The target was a protein containing a SUI1 domain, a fold shared with the translation initiation factor eIF1, and the sequence used may be one domain of it. The binder was a nanobody of 120 residues. Both the structures and the binding effects described here were computed from modelled interfaces, and nothing was measured in a laboratory.

Target sequence: MAKKAASFAALGGLVFSTDAGRHCPDCRQPVDACTCKQTVIPAGDGIARVRRESKGRGGKTVTTITGVPLAEDALKDLATTLKKRCGTGGALKDGIIEIQGDHVELLLAELIKHGFKAKKSGG

Starting nanobody sequence: QVQLQESGGGLVQAGGSLRLSCAASGSISIFAGMGWYRQAPGKQRELVAHSFLIFKPYYADSVKGRFTISRDNAKNTVYLQMNSLKPEDTAVYYCNALDVRDGGAAEEYWGQGTQVTVSS

Computed backbone of the complex, before any changes:
Amino acid sequence: MAKKAASFAALGGLVFSTDAGRHCPDCRQPVDACTCKQTVIPAGDGIARVRRESKGRGGKTVTTITGVPLAEDALKDLATTLKKRCGTGGALKDGIIEIQGDHVELLLAELIKHGFKAKKSGG
Amino acid sequence: QVQLQESGGGLVQAGGSLRLSCAASGSISIFAGMGWYRQAPGKQRELVAHSFLIFKPYYADSVKGRFTISRDNAKNTVYLQMNSLKPEDTAVYYCNALDVRDGGAAEEYWGQGTQVTVSS
């Protein structure tokens, strides 16, 4: 099978076969597709993506929203609205909205209510 | 039965302008979101501009300053004014509308698309 041969050929000079995590532990995406720490990469399809994450060593749950098609000033207004709706704190950084706690379903509904396309991303 | 109908596409020289229109029929409510997407051959469909009820419009970086979205809620119509057109703007342009129901559910509608071709 070509997959197994390609995998073994790729082991020359790489560390991926042992502890190089194949997937991000937070988002469960392959490392090269992981967006946990990257600047927002717009998907181009206009869909906001809502994801549950563990933040920091303490393992606190946050919910992140990426890909929102809004300019910075409007995005700040949206983040404020979403924090109020969830009754919790949060942050806006590099186009990513973070809300403390696990609010995936509420945030999906709220985004849709305001005319955004939105879907759950990750687990 | 909601239907979206685009118009205003065509062939235009680089540097020219076009105005796209998208009229919705069969709807009794104001859409929460209406917007324009485009798809060039061999590429994925991408958001170009999106109009909201309470937020400023969104524009993709590639069209900022050249395209203007506007909307007439009384007619359930959305417009896209496209100025300073470039060959890379060549695509089929699709109208999209989001009808949000009670409980946060949404129904999405697409038009059939209108071709915009920008020649050098």

Both chains are numbered sequentially, so the nanobody positions do not follow an antibody numbering scheme. The modelled site on the target combined a helical face around Ala74, Asp77 and Leu78, the loop from Pro42 to Gly46, the stretch from Pro69 to Ala71, and the segment from Ile112 to Lys117. It was largely nonpolar, with a positive charge at Lys117.

In the starting design, the binder's CDR2 laid Phe52, Phe55 and Tyr58 over the nonpolar part, around target Leu70. Its CDR3 placed Leu98 and Val100 along the Ile112 to Lys117 segment, and CDR3 Glu108 formed a salt bridge with target Lys117. From the framework, Tyr37 hydrogen-bonded to the same lysine, and the backbone of Leu47 paired with that of target Gly44.

The first candidate carried the mutation Lys56Pro in CDR2, and its predicted affinity was higher than that of the start. The binder's lysine had formed a salt bridge with target Asp73; the proline gave that up and rested against target Ala74 instead. A small nonpolar side chain probably suited the alanine, though the contacts alone do not show why this outweighed a salt bridge. Pro56 was carried forward in the best design so far.

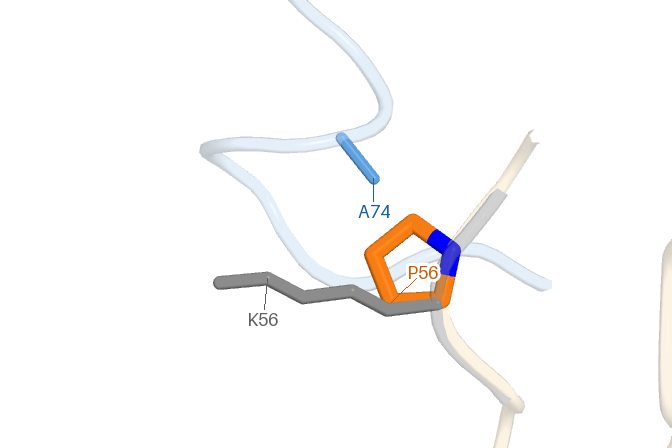
Close-up of Lys56Pro, with the old side chain in gray, the new one in orange and target residue Ala74 in blue. In every panel, a dashed line is a polar contact in that particular model; the description keeps to bonds found in a majority of the models.

The next candidate tested Asn96Arg, in CDR3. Predicted affinity fell sharply, and the design with Pro56 was kept. The binder's asparagine had only brushed target Lys117, and with arginine the model no longer settled on a trustworthy placement. Bringing a second positive charge near that lysine may have been unfavorable.

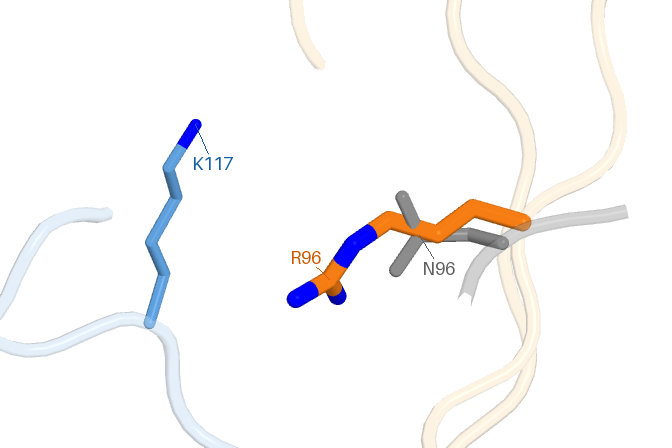
Close-up of Asn96Arg in the binder, with target residue Lys117.

Ala106Trp, also in CDR3, was then tried on the same design. The predicted effect was strongly negative, so the mutation was dropped. Ala106 had made slight contact with target Ile112, and the tryptophan variant gave no reliable interface. The likeliest reason is size: a large ring system replaced one of the smallest side chains.

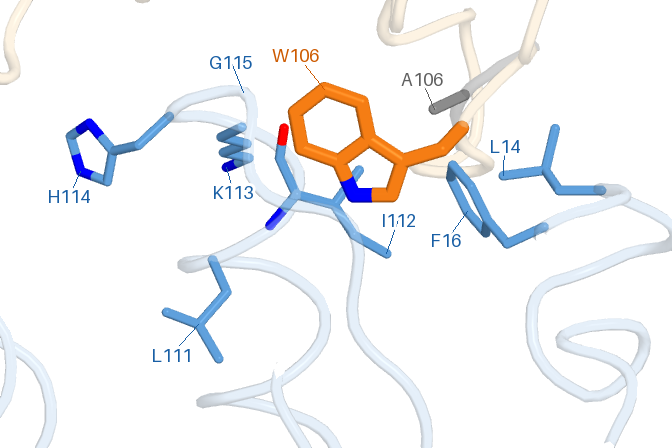
Close-up of Ala106Trp, with the variant laid onto the earlier design's pose and target residues Leu14, Phe16, Leu111, Ile112, Lys113, His114 and Gly115.

The neighboring CDR3 position was changed in the candidate with Glu107Trp. This mutation was predicted to diminish binding greatly, and the best design so far stayed in place. Glu107 had no lasting contact with the target, and the tryptophan variant could not be placed with confidence. The contacts therefore do not explain the drop.

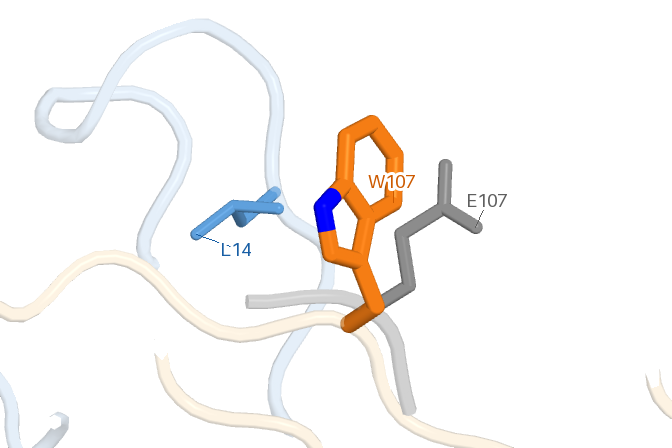
Close-up of Glu107Trp, with the variant laid onto the earlier design's pose and target residue Leu14.

Another candidate replaced a CDR3 glycine, with Gly104Phe. Predicted affinity was essentially unchanged, and the mutation was not carried forward. Both the glycine and the phenylalanine made only marginal contact with target Ile112, so the added aromatic ring apparently found little to hold.

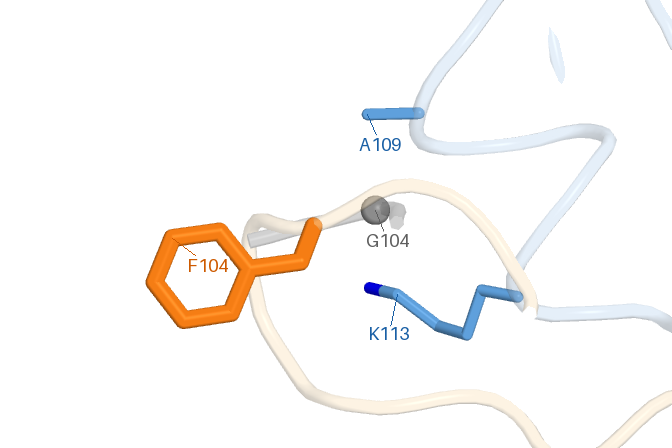
Close-up of Gly104Phe in the binder, with target residues Ala109 and Lys113.

Attention moved to CDR2 with Tyr58Leu. Predicted affinity was much lower, and Tyr58 was retained. The tyrosine had covered target Ile41, Pro69 and Leu70; the leucine touched Thr39, Ile41 and Pro69, but no longer Leu70. The whole binder also shifted. Leu47 lost its backbone hydrogen bond with target Gly44, Pro56 left Ala74 and Leu98 left Gly115, while Ala106 gained contact with Ile112. Leucine is nonpolar too, so what was missed may have been the larger aromatic ring.

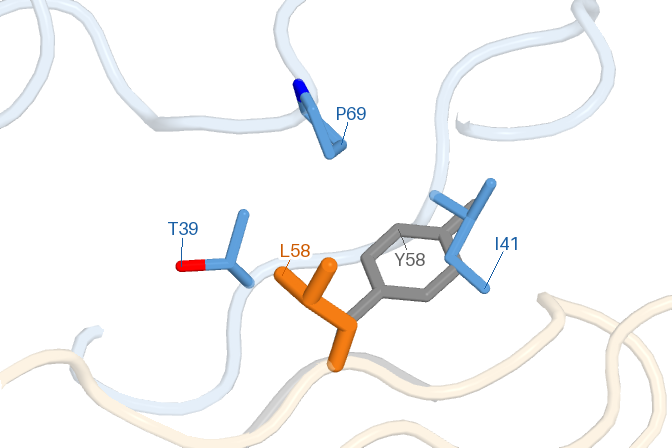
Close-up of Tyr58Leu, with the old binder laid onto the new pose and target residues Thr39, Ile41 and Pro69.

The following candidate carried Phe52His, again in CDR2. It was predicted to diminish binding, and Phe52 stayed. The phenylalanine had lain against target Leu70, Gly115 and Phe116, whereas the histidine kept only Phe116. A more polar ring was probably less at home on this nonpolar patch.

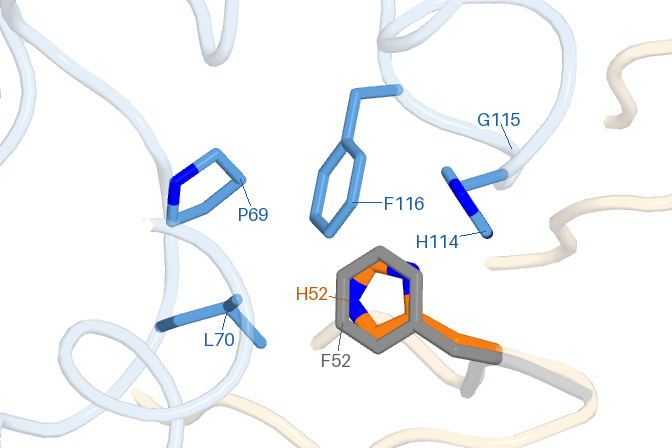
Close-up of Phe52His in the binder, with target residues Pro69, Leu70, His114, Gly115 and Phe116.

Phe55Arg came next, at the CDR2 residue that reached the target's helical face. The predicted effect was negative and large, so Phe55 was kept. It had been buried among target Leu70, Asp77, Leu78, His114 and Phe116. The arginine held on to Phe116 and hydrogen-bonded to His114, but lost the rest, and the binder shifted so that Pro56 and Leu98 lost their contacts with Ala74 and Gly115. A charged side chain was likely a poor substitute in a mostly nonpolar pocket.

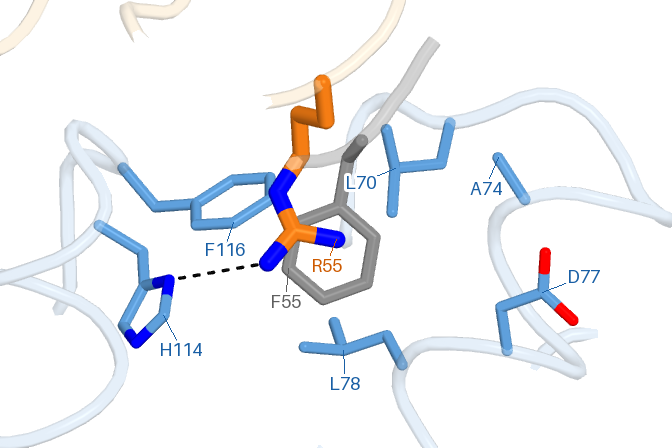
Close-up of Phe55Arg in the binder, with target residues Leu70, Ala74, Asp77, Leu78, His114 and Phe116.

Position 52 was revisited with Phe52Gly. This time predicted affinity rose, and Gly52 joined Pro56 in the best design so far. The glycine itself made no steady contact with the target, so the phenylalanine's contacts with Leu70, Gly115 and Phe116 were given up. The binder moved: His50 now rested on target Pro69 and Phe116, and Phe55 added Ala74, while Pro56 lost Ala74 and Val100 lost Lys113. Removing a bulky side chain may have let its neighbors settle better.

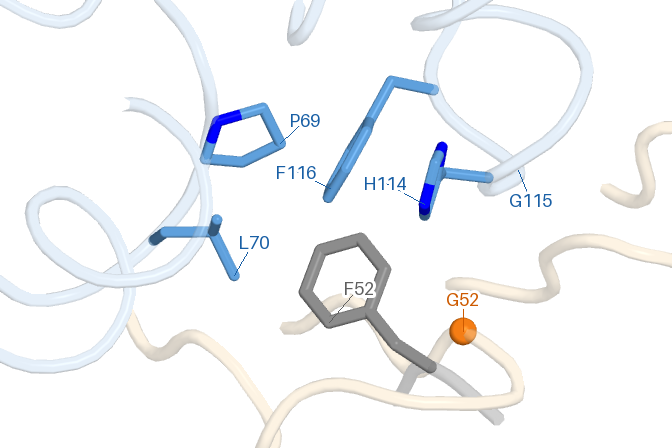
Close-up of Phe52Gly in the binder, with target residues Pro69, Leu70, His114, Gly115 and Phe116.

On this updated design, a candidate with Tyr58Ala was modelled. Predicted affinity dropped a long way, and Tyr58 remained. The tyrosine's contacts with target Pro69 and Leu70 disappeared, leaving the alanine against Ile41. Nearby, the binder gained contacts from Leu47 to Ile41 and from Tyr59 to Gln38, plus a hydrogen bond from the backbone of Pro57 to Thr39. These did not make up for the loss, probably because alanine is too small to cover the same surface.

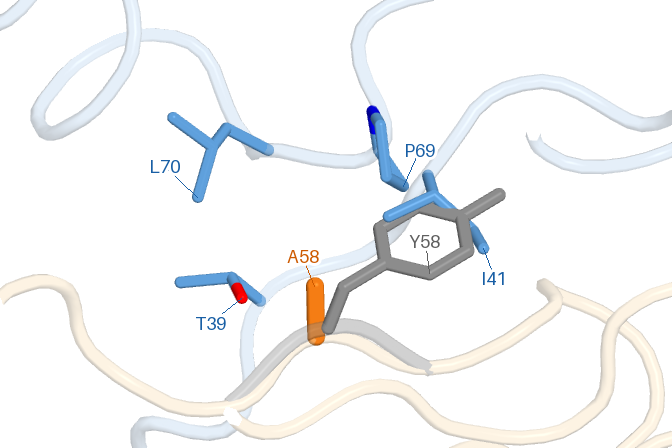
Close-up of Tyr58Ala, with the old binder laid onto the new pose and target residues Thr39, Ile41, Pro69 and Leu70.

The same position was then given a branched side chain, Tyr58Val. It was predicted to diminish binding severely, and it was set aside. With valine in place of the tyrosine that covered target Pro69 and Leu70, no dependable interface emerged. As a smaller, non-aromatic residue, valine probably could not replace the ring.

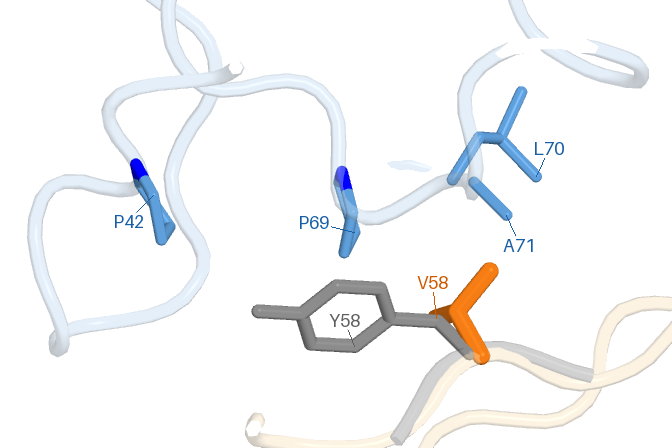
Close-up of Tyr58Val, with the variant laid onto the earlier design's pose and target residues Pro42, Pro69, Leu70 and Ala71.

In CDR1, the mutation Ala32Leu was tried. The predicted effect was heavily negative, and the alanine was kept. Ala32 had lightly grazed the target from Ile112 to Gly115, and the leucine variant had no placement that could be trusted. The extra bulk may not have fitted so close to the target.

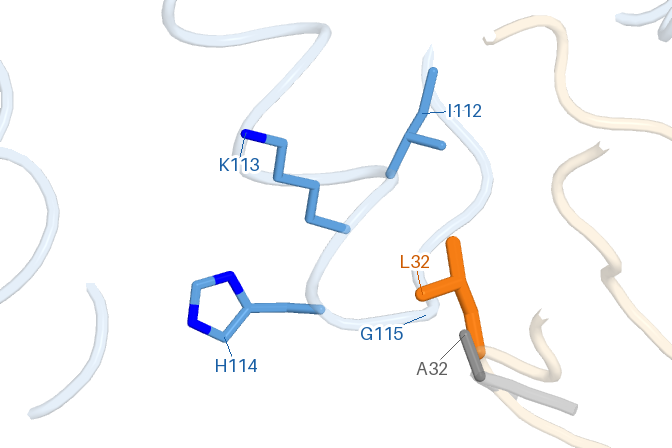
Close-up of Ala32Leu, with the variant laid onto the earlier design's pose and target residues Ile112, Lys113, His114 and Gly115.

A gentler change at position 55, Phe55Tyr, followed. Predicted affinity was lower, so phenylalanine stayed. The tyrosine kept contact with target Leu70, Ala74, Leu78, His114 and Phe116 but lost Asp77, while the binder's Ile54 picked up His114. With the ring preserved, the added polar hydroxyl is a plausible cause.

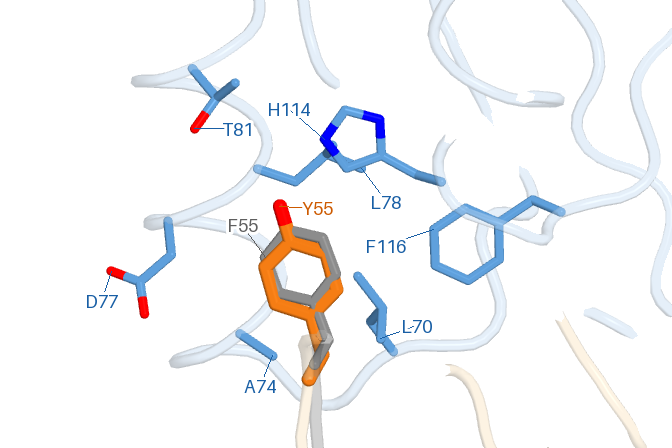
Close-up of Phe55Tyr in the binder, with target residues Leu70, Ala74, Asp77, Leu78, Thr81, His114 and Phe116.

The candidate with Leu98Gln altered the center of the CDR3 contact. Predicted affinity fell by a wide margin, and Leu98 was retained. The leucine had sat against target Gly115, Phe116 and Lys117; the glutamine touched Ile112 and Lys117 and hydrogen-bonded to the backbone of Ala118. The pose shifted, costing Tyr37 its hydrogen bond to Lys117 and Leu47 its backbone pairing with Gly44 and its contact with Pro69. In exchange, Tyr37 and Leu47 lay against Lys117, and His50 hydrogen-bonded to that residue's backbone. A polar side chain was probably a poor match for Phe116.

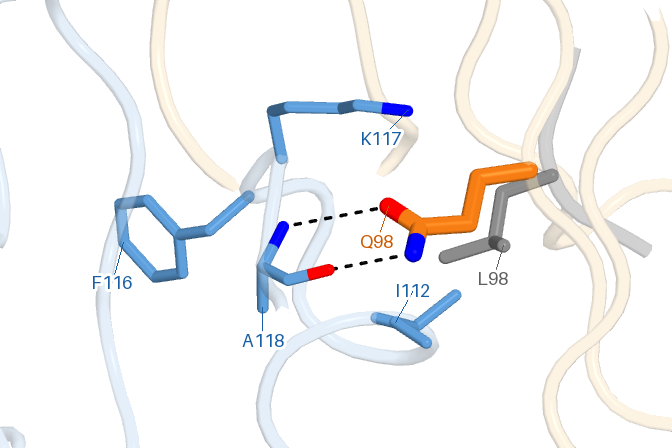
Close-up of Leu98Gln, with the old binder laid onto the new pose and target residues Ile112, Phe116, Lys117 and Ala118.

Gly33Leu was another CDR1 candidate. It was predicted to diminish binding greatly, and the glycine stayed. Gly33 had only skimmed target Gly115, and the leucine variant yielded no convincing interface. Added bulk beside the target is again the simplest explanation.

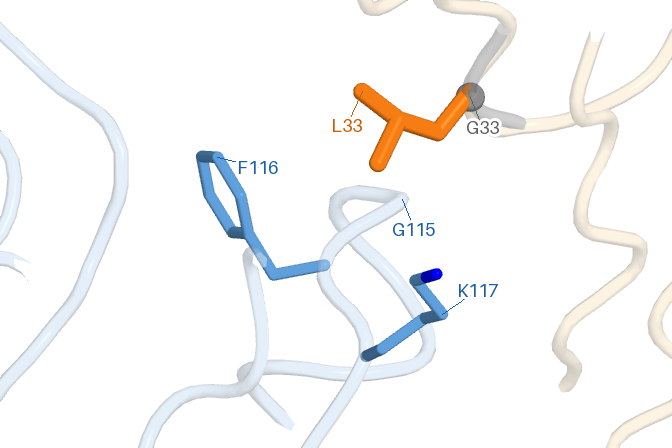
Close-up of Gly33Leu, with the variant laid onto the earlier design's pose and target residues Gly115, Phe116 and Lys117.

Position 55 was also tested with a small polar residue, Phe55Thr. The predicted effect was negative, and the mutation was not adopted. The threonine kept target Leu70 and Phe116 but lost Ala74, Asp77, Leu78 and His114. Ile54 gained His114 and Pro56 regained Ala74, yet this did not compensate. Threonine is smaller and more polar than phenylalanine, and either property could have mattered.

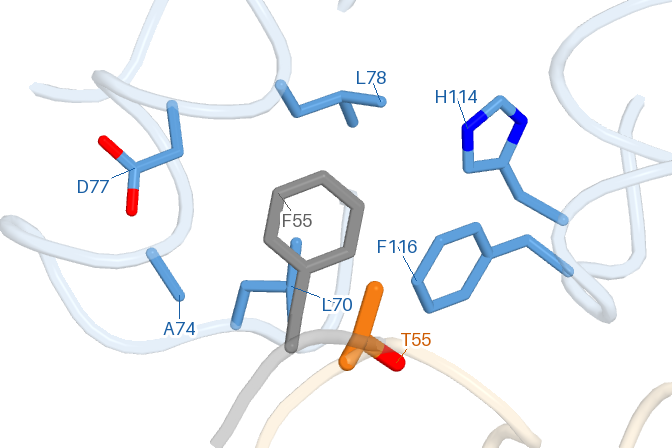
Close-up of Phe55Thr in the binder, with target residues Leu70, Ala74, Asp77, Leu78, His114 and Phe116.

The overall best was therefore the starting nanobody with Lys56Pro + Phe52Gly. Its predicted affinity was far higher than the start's, although confidence in the modelled interface was only moderate.

Final nanobody sequence: QVQLQESGGGLVQAGGSLRLSCAASGSISIFAGMGWYRQAPGKQRELVAHSGLIFPPYYADSVKGRFTISRDNAKNTVYLQMNSLKPEDTAVYYCNALDVRDGGAAEEYWGQGTQVTVSS

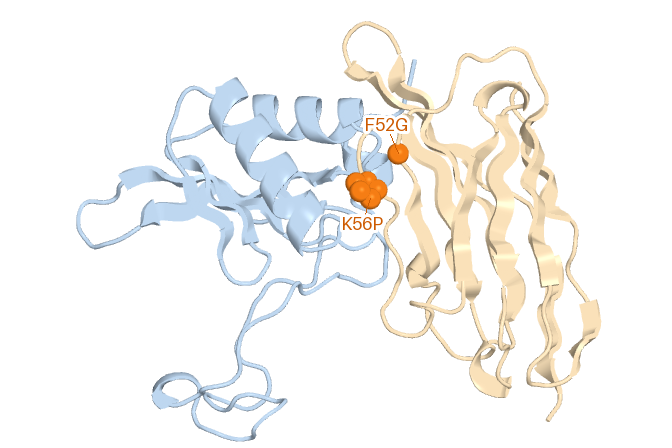
The whole final complex, with the target in pale blue, the binder in pale orange and the side chains that differ from the start shown as orange spheres.

Taken together, the predictions favored a binder that offered this target a few well-placed nonpolar and aromatic side chains. Position 55 called for phenylalanine against Leu70, Leu78 and Phe116 of the target: tyrosine, threonine and arginine all scored lower, arginine by the most. Position 58 called for tyrosine over Pro69 and Leu70, since leucine, valine and alanine all fell far short. Position 98 favored leucine over glutamine beside Phe116. Tyr37 and Glu108, both bonded to target Lys117, and the backbone pairing of Leu47 with Gly44 persisted in the final model, but none of these three residues was itself mutated, so their importance is only inferred.

At position 52, glycine was favored over phenylalanine and phenylalanine over histidine, so more contact was not always better. At position 56, proline was favored over lysine, though its contact with Ala74 was absent from the final model and may not be the reason. The predictions advised against leucine at positions 32 and 33, tryptophan at 106 and 107, and arginine at 96 near Lys117. Position 104 tolerated phenylalanine without gain.